Target, an acyltransferase from Alphaproteobacteria (possibly a single domain): MRGKLLFFLGAFANGSGSKIVFGRGLRMINSKALKLGERVNFGVMARLECYGQNDAPETLISIGSGTSFGDYCHIGSTTGVKIGRNVLGGSNILIVDHNHGSPSSDLKNKISLEPRNRPLSSKGPITINDNVWIGDNCVILSGVEIGEGAIIAANSVVTSDVAPFELFIKR

Starting antibody Fv: VH: QVQLVQSGAEVRKPGASVKVSCKASGDTFTNRRTSWVRQAPGQGLEWMGSILPSIGITAYAQKFQGRVTITADESTSTAYMELSSLRSEDTAIYYCARDLSTNYPFGSWGKGTLVTVSS VL: DIQMTQSPSTLSASIGDRVTITCRASEGIFYHLAWYQQKPGKAPKLLIYKASKLDSGAPSRFSGSGSGTDFTLTISSLQPDDFATYYCQQTDDRPGTFGGGTKLEIK

The two are predicted to dock like this:
Amino acid sequence: MRGKLLFFLGAFANGSGSKIVFGRGLRMINSKALKLGERVNFGVMARLECYGQNDAPETLISIGSGTSFGDYCHIGSTTGVKIGRNVLGGSNILIVDHNHGSPSSDLKNKISLEPRNRPLSSKGPITINDNVWIGDNCVILSGVEIGEGAIIAANSVVTSDVAPFELFIKR
Amino acid sequence: QVQLVQSGAEVRKPGASVKVSCKASGDTFTNRRTSWVRQAPGQGLEWMGSILPSIGITAYAQKFQGRVTITADESTSTAYMELSSLRSEDTAIYYCARDLSTNYPFGSWGKGTLVTVSS
Amino acid sequence: DIQMTQSPSTLSASIGDRVTITCRASEGIFYHLAWYQQKPGKAPKLLIYKASKLDSGAPSRFSGSGSGTDFTLTISSLQPDDFATYYCQQTDDRPGTFGGGTKLEIK
């Protein structure tokens, strides 16, 4: 079984260099809002999904040169996901800057809707700075900034900022 | 808030080198980048480079690559910028500035060091 | 490098006016944009970061807006202390490039 598919046509469609590599089963939504640097790699079944709205920036996902992710990684953006240079990510990583509603002080109105019918919400864009290392099975949520050179241990759920060069181990 | 204290004004001849210091007080030096920005008389701001002291990682603007060296001394909380092969167009005020993270801008600035290059 | 185009280069205004200065990036920078004020002989002073967040040392009459490529600094009611040169800076990628500046002068 081939673990990777060289996306020559995908690289041209995104305007990035010819050194971009994706495994088989890549799913993209609104690829014109996707900006990739040189030598960006993803494993199989990657999902890069841009959900632009009226006030959204023209670029919704930006991934810097030399950044690599493993298999089954999912990046979803409504407000912006910026991933820096030379980021190393494992497999099964979820990076999403949105969800279907959240419990808040306006809880009464939101509880009356099924979760799939609630409008998308975001605490703001996600920034993952240069040289960050993200372990397998991590979840990175809206509004998070991960500082340069930080290490995110496998199986972490990141809901708040991580300092530069911090080793984040919490779940 | 961090306070950044820079060394005093310098006068140099063309072809010489100058080394400007920037001492930080009031917060952690090691895990924050210190950047250098210059401003020639009557001109805008120009980023020169930066250092992250904890691991010594530097970045330089291409224009200054090969002429600028940025270093840090953690024991004194001091960053240094050395510019070599000086020319008259290097006459400028040189600022150090502290960023809080890669995506945060310069929240603290030194007062600037005037470097004059004249024959 | 990401180019930052600032306009106008010079702006004349009267005390009490609402003033708008614009900055355009050559490519998308999300919200990674800062505004600085500089008075003659002084270091720049941070006013706005992340496009719209007011620095604790900046007066509340300053506000910022925009995302992507187009950004605006607004002074709601111009005060005598506001006559200075203003710079934007993109903080999305290195080198963190500055706009050319806007000199705000008394009309």
């Amino acid at each position: 079984m081939r673990g990777k598919l060289l996306f020559f046509l995908g690289a041209f469609a995104n305007g990035s260099g010819s050194k971009i590599v994706f495994g088989r089963g890549l799913r993209m939504i609104n690829s014109k809002a996707l900006k990739l640097g040189e030598r960006v790699n993803f494993g199989v079944m990657a999902r890069l999904e841009c959900y632009g709205q009226n006030d959204a920036p023209e670029t919704l996902i930006s991934i810097g040169s030399g950044t690599s992710f493993g298999d089954y990684c999912h990046i979803g953006s409504t407000t912006g996901v910026k991933i820096g240079r030379n980021v190393l990510g494992g497999s099964n990583i979820l990076i999403v800057d949105h969800n279907h509603g959240s419990p808040s002080s306006d809880l009464k109105n939101k509880i009356s809707l099924e979760p799939r019918n609630r409008p998308l919400s975001s605490k703001g864009p996600i920034t993952i700075n240069d040289n960050v290392w993200i372990g397998d099975n991590c979840v990175i949520l809206s509004g998070v900034e991960i500082g340069e050179g930080a290490i995110i241990a496998a199986n972490s759920v990141v809901t708040s900022d991580v300092a530069p060069f911090e080793l984040f181990i919490k779940r | 808030q961090v306070q950044l204290v820079q060394s005093g004004a310098e006068v140099r001849k063309p072809g010489a080198s100058v080394k400007v210091s920037c001492k930080a007080s009031g917060d952690t030096f090691t895990n924050r980048r210190t950047s250098w920005v210059r401003q020639a008389p009557g001109q805008g701001l120009e980023w020169m480079g930066s250092i992250l002291p904890s691991i010594g990682i530097t970045a330089y603007a291409q224009k200054f690559q090969g002429r600028v060296t940025i270093t840090a001394d953690e024991s004194t909380s001091t960053a240094y910028m050395e510019l070599s092969s000086l020319r008259s167009e290097d006459t400028a005020i040189y600022y150090c500035a502290r960023d809080l993270s890669t995506n945060y801008p310069f929240g603290s600035w030194g007062k600037g060091t005037l470097v004059t290059v004249s024959s | 490098d990401i180019q930052m185009t600032q306009s106008p280069s010079t702006l004349s205004a009267s005390i009490g006016d609402r003033v708008t200065i614009t900055c355009r990036a050559s490519e998308g920078i999300f919200y990674h944009l800062a505004w600085y004020q500089q008075k003659p002989g002084k270091a720049p002073k941070l006013l706005i970061y992340k496009a719209s967040k007011l620095d604790s040392g900046a007066p509340s009459r300053f506000s910022g807006s925009g995302s992507g490529t187009d950004f605006t600094l607004t002074i709601s009611s111009l005060q005598p202390d506001d006559f200075a040169t203003y710079y934007c800076q993109q903080t999305d990628d290195r080198p963190g490039t500055f706009g050319g500046g806007t000199k705000l002068e008394i009309k």

The site combined strand residues, including K35, S62, K82 and T127, with loop residues, including T59, L60, P125 and F165. Binder residues carry the prefix H: (heavy chain) or L: (light chain), target residues carry none, and numbering is sequential along each chain. At the start, CDR-L1 lay against the region around K82, CDR-H2 touched F165, and salt bridges reached K82, R85, D130, E145 and E148.

All structures and binding changes reported here were predicted by computation, not observed. Each trial mutated the best design so far, called the parent.

## Trial 1

H:R33N scored below the parent. The CDR-H1 arginine had formed a salt bridge with E148, and the mutant could not be placed reliably on the target. Asparagine is shorter and neutral, so it probably could not replace that pairing.

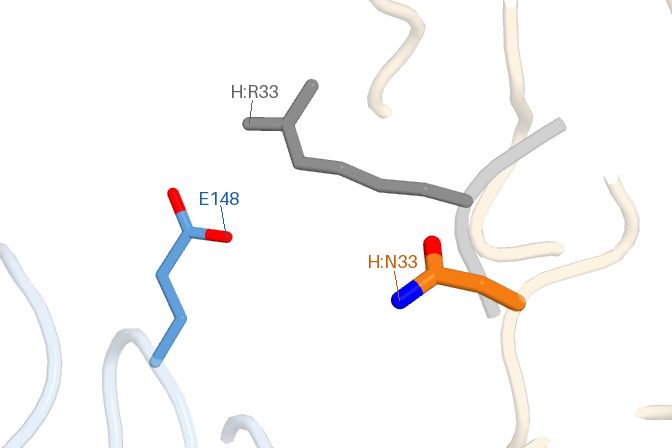
H:R33N near E148, with the old side chain in gray, the new one in orange and the target in blue. In every panel, a dashed line is a polar contact in that particular model; a bond that most other predictions lack is treated as absent in the text.

## Trial 2

With H:S101N and L:F30Q, predicted affinity fell. H:S101 had made no stable contact, whereas L:F30 had rested against T59, L60, S62, G80, V81 and K82. The mutant's binding geometry was uncertain. A polar amide on this largely nonpolar patch was the likelier cause, although the mutations were not separated.

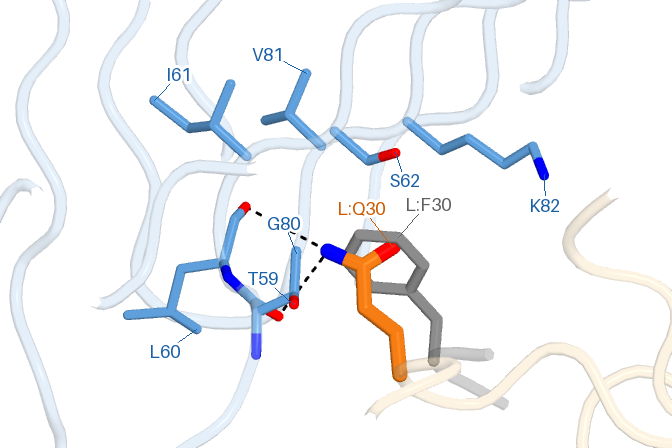
L:F30Q beside T59, L60, S62, G80, V81 and K82.

## Trial 3

H:I55G was predicted to bind more tightly. The CDR-H2 isoleucine had lain against F165; glycine made no lasting contact, and H:S54 met the ring instead. L:Y31 also lost its hydrogen bond to T127. These changes did not readily explain the gain, though glycine may have let the loop settle more comfortably. The mutant became the parent.

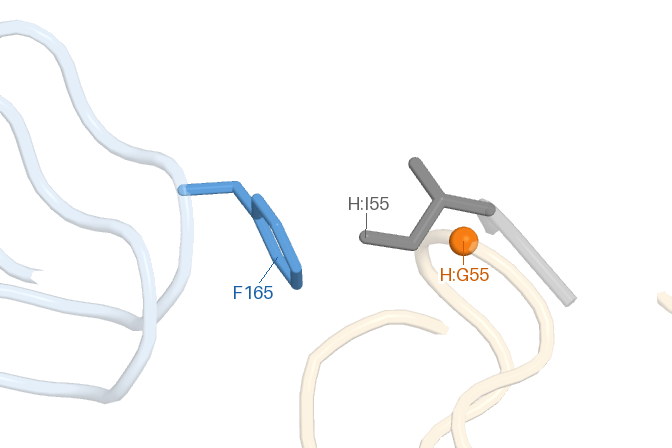
H:I55G near F165.

## Trial 4

The predicted effect of L:F30M with L:Y31W was positive. Methionine kept the phenylalanine's contacts with T59, L60, G80 and K82, but not V81. The tyrosine had touched P57 and P125, while tryptophan covered G80, K82 and P125, and L:D92 gained a salt bridge with K35. A flexible chain beside a broad ring may have fitted this surface better, but neither mutation could be credited alone. Both were carried forward.

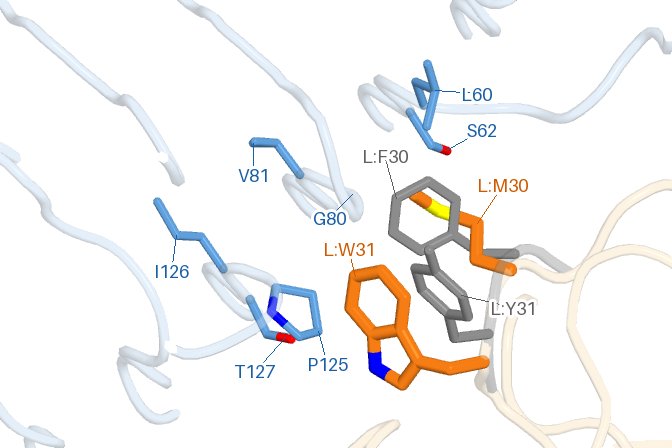
L:F30M and L:Y31W with L60, S62, G80, V81, P125, I126 and T127.

## Trial 5

The combination of H:N31Y, L:W31V and L:D93P scored far below the parent. The original residues had contacted F165, the surface around P125, and R85, respectively, and no reliable complex was obtained without them. Valine offers much less surface than tryptophan, while proline cannot form a salt bridge and constrains the backbone. Any of the mutations could have contributed.

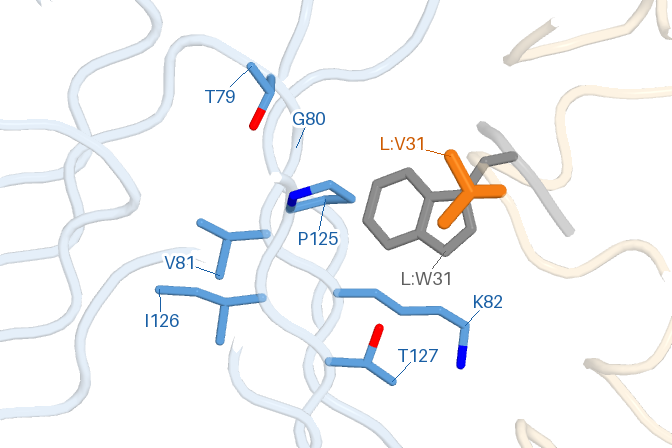
L:W31V beside G80, K82, P125 and neighboring target residues.

## Trial 6

L:M30N lowered predicted affinity sharply. Methionine had spanned T59, L60, G80 and K82, and the asparagine variant had no well-defined placement. This single mutation suggested that the patch needed a nonpolar partner, consistent with the glutamine result in trial 2.

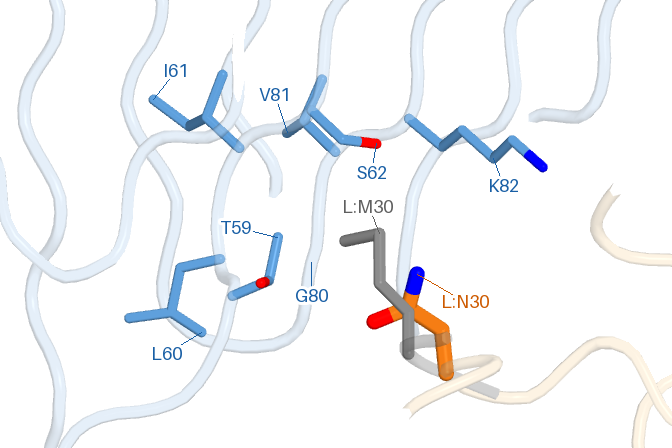
L:M30N beside T59, L60, G80, K82 and their neighbors.

## Trial 7

H:L52R with H:T102H was expected to hurt binding. Arginine lay against F165 as leucine had. Histidine met P164, whereas threonine had only grazed T127 and N129. The contacts gave no clear reason for the decline, though partly burying a charge beside F165 may have been costly.

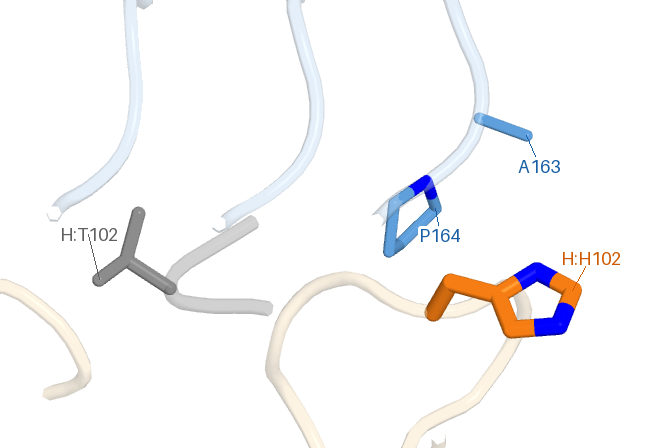
H:T102H near A163 and P164, with the old binder overlaid on the new pose.

## Trial 8

H:N31L left predicted affinity about unchanged. Asparagine and leucine both touched F165, so a more hydrophobic side chain apparently added little here. The parent was retained.

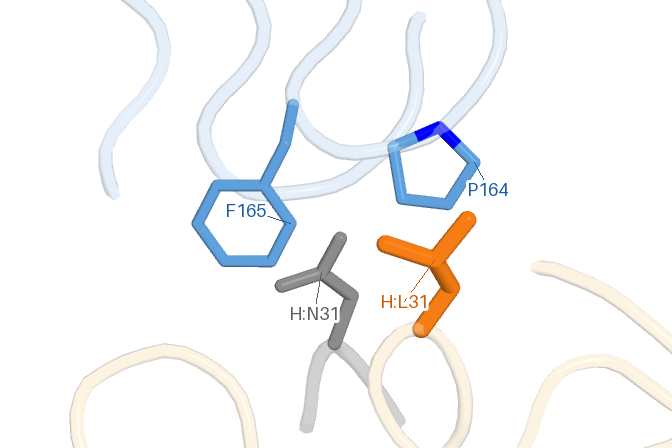
H:N31L near P164 and F165.

## Trial 9

Predicted affinity rose with H:L52A, H:S54V and L:D92Y. Alanine stayed against F165, valine made fuller contact with that ring than serine had, and H:N31 drew away from it. In CDR-L3, tyrosine gave up the aspartate's salt bridges with K35 and K82 but kept the backbone hydrogen bond to K82. It also lay along that lysine and hydrogen-bonded to S62.

Closer nonpolar packing may have outweighed the lost salt bridges, which often contribute little when exposed to water. The individual effects were not resolved, and all three mutations entered the parent.

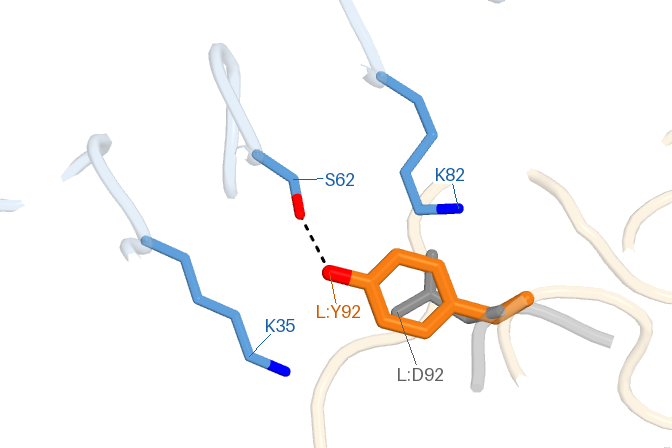
L:D92Y with K35, S62 and K82.

## Trial 10

H:N31V, H:Y104F and L:Y92K together were predicted to bind much more weakly. Valine, like asparagine, only brushed the F165 loop. Phenylalanine, lacking the hydroxyl, lost the hydrogen bond and packing that H:Y104 had made with E145. Lysine kept the backbone bond to K82 but lost the tyrosine's other contacts and brought a positive charge close to K35. L:M30 also slipped off L60. Repulsion and the lost hydrogen bonds were both plausible causes.

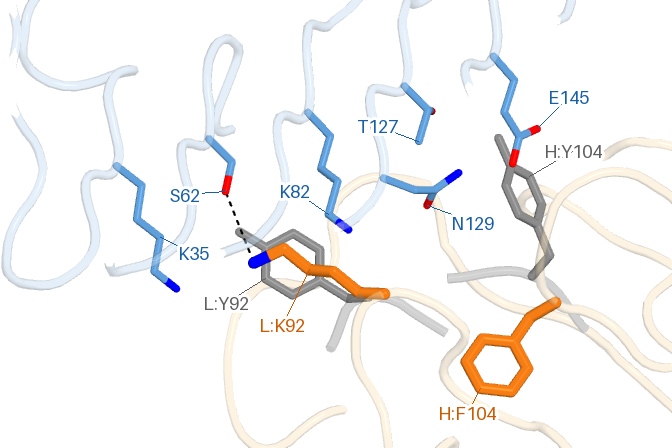
L:Y92K and H:Y104F with K35, S62, K82, T127, N129 and E145.

## Trial 11

The L:M30L variant scored below the parent. Leucine kept T59 and K82 but no longer reached L60 or G80. Hydrophobicity alone therefore seemed insufficient, and methionine's longer, unbranched chain probably followed the surface better.

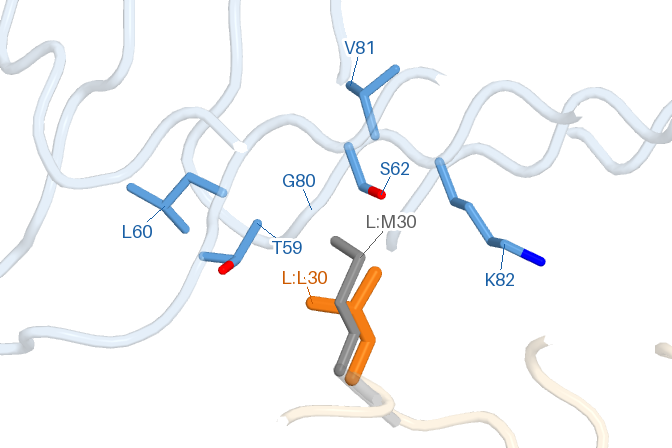
L:M30L beside T59, L60, S62, G80, V81 and K82.

## Trial 12

H:S101N with L:W31N had a negative predicted effect. H:N101 skimmed G147 and P164, where serine had made no stable contact. L:N31 retained P125 but lost the tryptophan's contacts with G80 and K82. Elsewhere, H:P53 replaced H:A52 against F165, L:H32 gained a hydrogen bond to T127, and L:K50 settled against E145. These gains apparently did not offset the loss of the large ring, although that mutation was not tested alone.

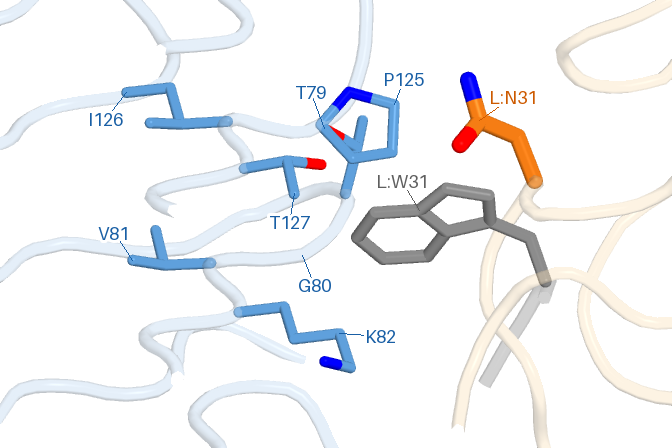
L:W31N beside G80, K82, P125 and neighboring target residues.

## Trial 13

With H:R33Y and L:R94K, the design was predicted to bind more weakly. Both arginines had formed salt bridges with E148. Lysine preserved its bridge, while tyrosine substituted a hydrogen bond and packing against E148 and F165. Together with trial 1, this suggested that E148 preferred a positive charge at heavy-chain position 33, though the lysine may also have contributed.

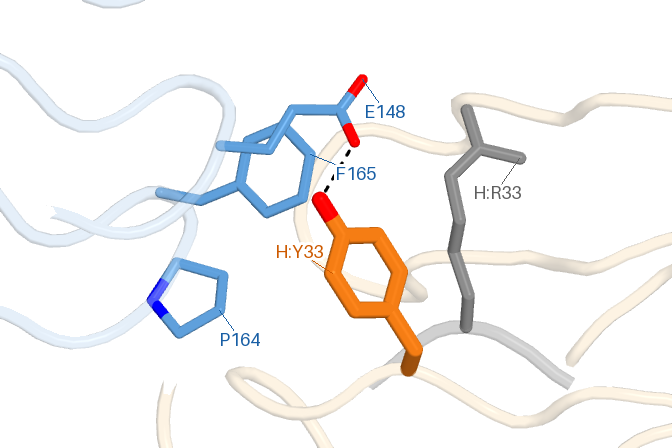
H:R33Y with E148, P164 and F165.

## Trial 14

H:L100V, H:S101I and L:G28E scored about level with the parent and were not kept. Neither leucine nor valine engaged the target. Isoleucine added only glancing contacts with E145, G147, A163 and P164. Glutamate preserved the glycine's backbone hydrogen bond to K35 but sat near the like-charged E58. The effects may have been small or may have cancelled.

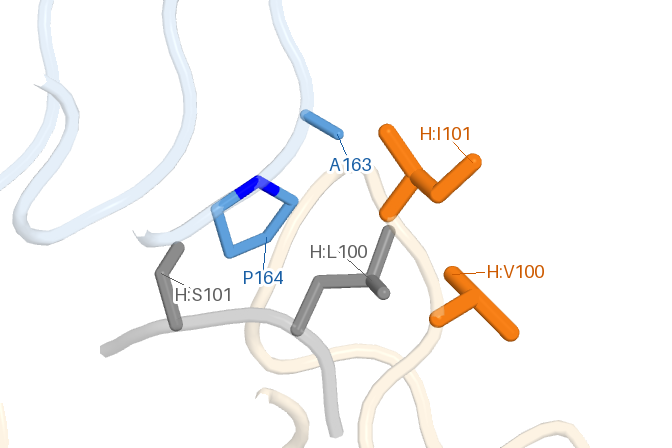
H:S101I and H:L100V near A163 and P164, with the old binder overlaid on the new pose.

## Trial 15

Predicted affinity fell steeply with L:G28F and L:Y92S. Phenylalanine lay against E58, but the backbone hydrogen bond to K35 was lost. Serine kept the backbone bond to K82 and added another hydrogen bond to it, while giving up the tyrosine's packing and its bond to S62. L:D93 gained a salt bridge with K82, and H:V54 left F165. The new polar contacts apparently did not compensate, and either mutation could have been responsible.

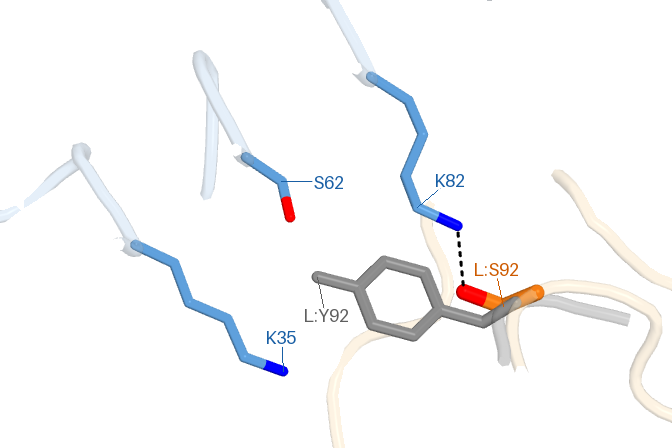
L:Y92S with K35, S62 and K82.

## Best design and target preferences

The best design came from trial 9: VH: QVQLVQSGAEVRKPGASVKVSCKASGDTFTNRRTSWVRQAPGQGLEWMGSIAPVGGITAYAQKFQGRVTITADESTSTAYMELSSLRSEDTAIYYCARDLSTNYPFGSWGKGTLVTVSS VL: DIQMTQSPSTLSASIGDRVTITCRASEGIMWHLAWYQQKPGKAPKLLIYKASKLDSGAPSRFSGSGSGTDFTLTISSLQPDDFATYYCQQTYDRPGTFGGGTKLEIK

It carried H:L52A, H:S54V, H:I55G, L:F30M, L:Y31W and L:D92Y, scored far above the starting design, and had a confidently predicted interface.

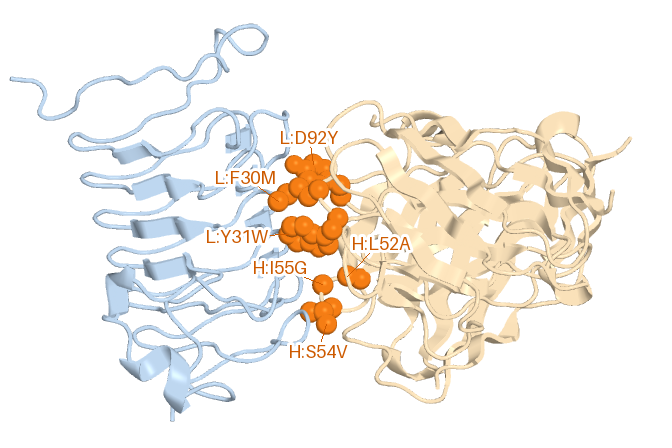
The final complex, with the target in pale blue, the binder in pale orange and the side chains that differ from the start as orange spheres.

The predictions favored broad light-chain packing around K82. L:M30 supplied a long, flexible, nonpolar chain across T59, L60 and G80, and was the position best supported by single mutations. L:W31 placed a large ring over G80, K82 and P125, and L:Y92 combined packing on K82 with a hydrogen bond to S62. At F165, the preferred arrangement was compact nonpolar residues, H:A52 and H:V54, followed by H:G55.

Around these patches, the favored design kept complementary charges: H:R33 and L:R94 with E148, L:K50 with E145, L:D93 with R85, and L:E27 with K35. It also kept hydrogen bonds from H:Y104 to E145, H:N103 to N129 and the L:G28 backbone to K35. Of these contacts, only that of H:R33 was probed by a single mutation.

The predictions argued against replacing H:R33 with a neutral residue, or L:M30 with an amide or leucine. Less directly, because the mutations came in combination, they disfavored small replacements for L:W31 or L:Y92, a positive charge beside K35, and removal of the H:Y104 hydroxyl. Hydrophobic replacements for H:N31 or H:S101 brought no evident predicted benefit.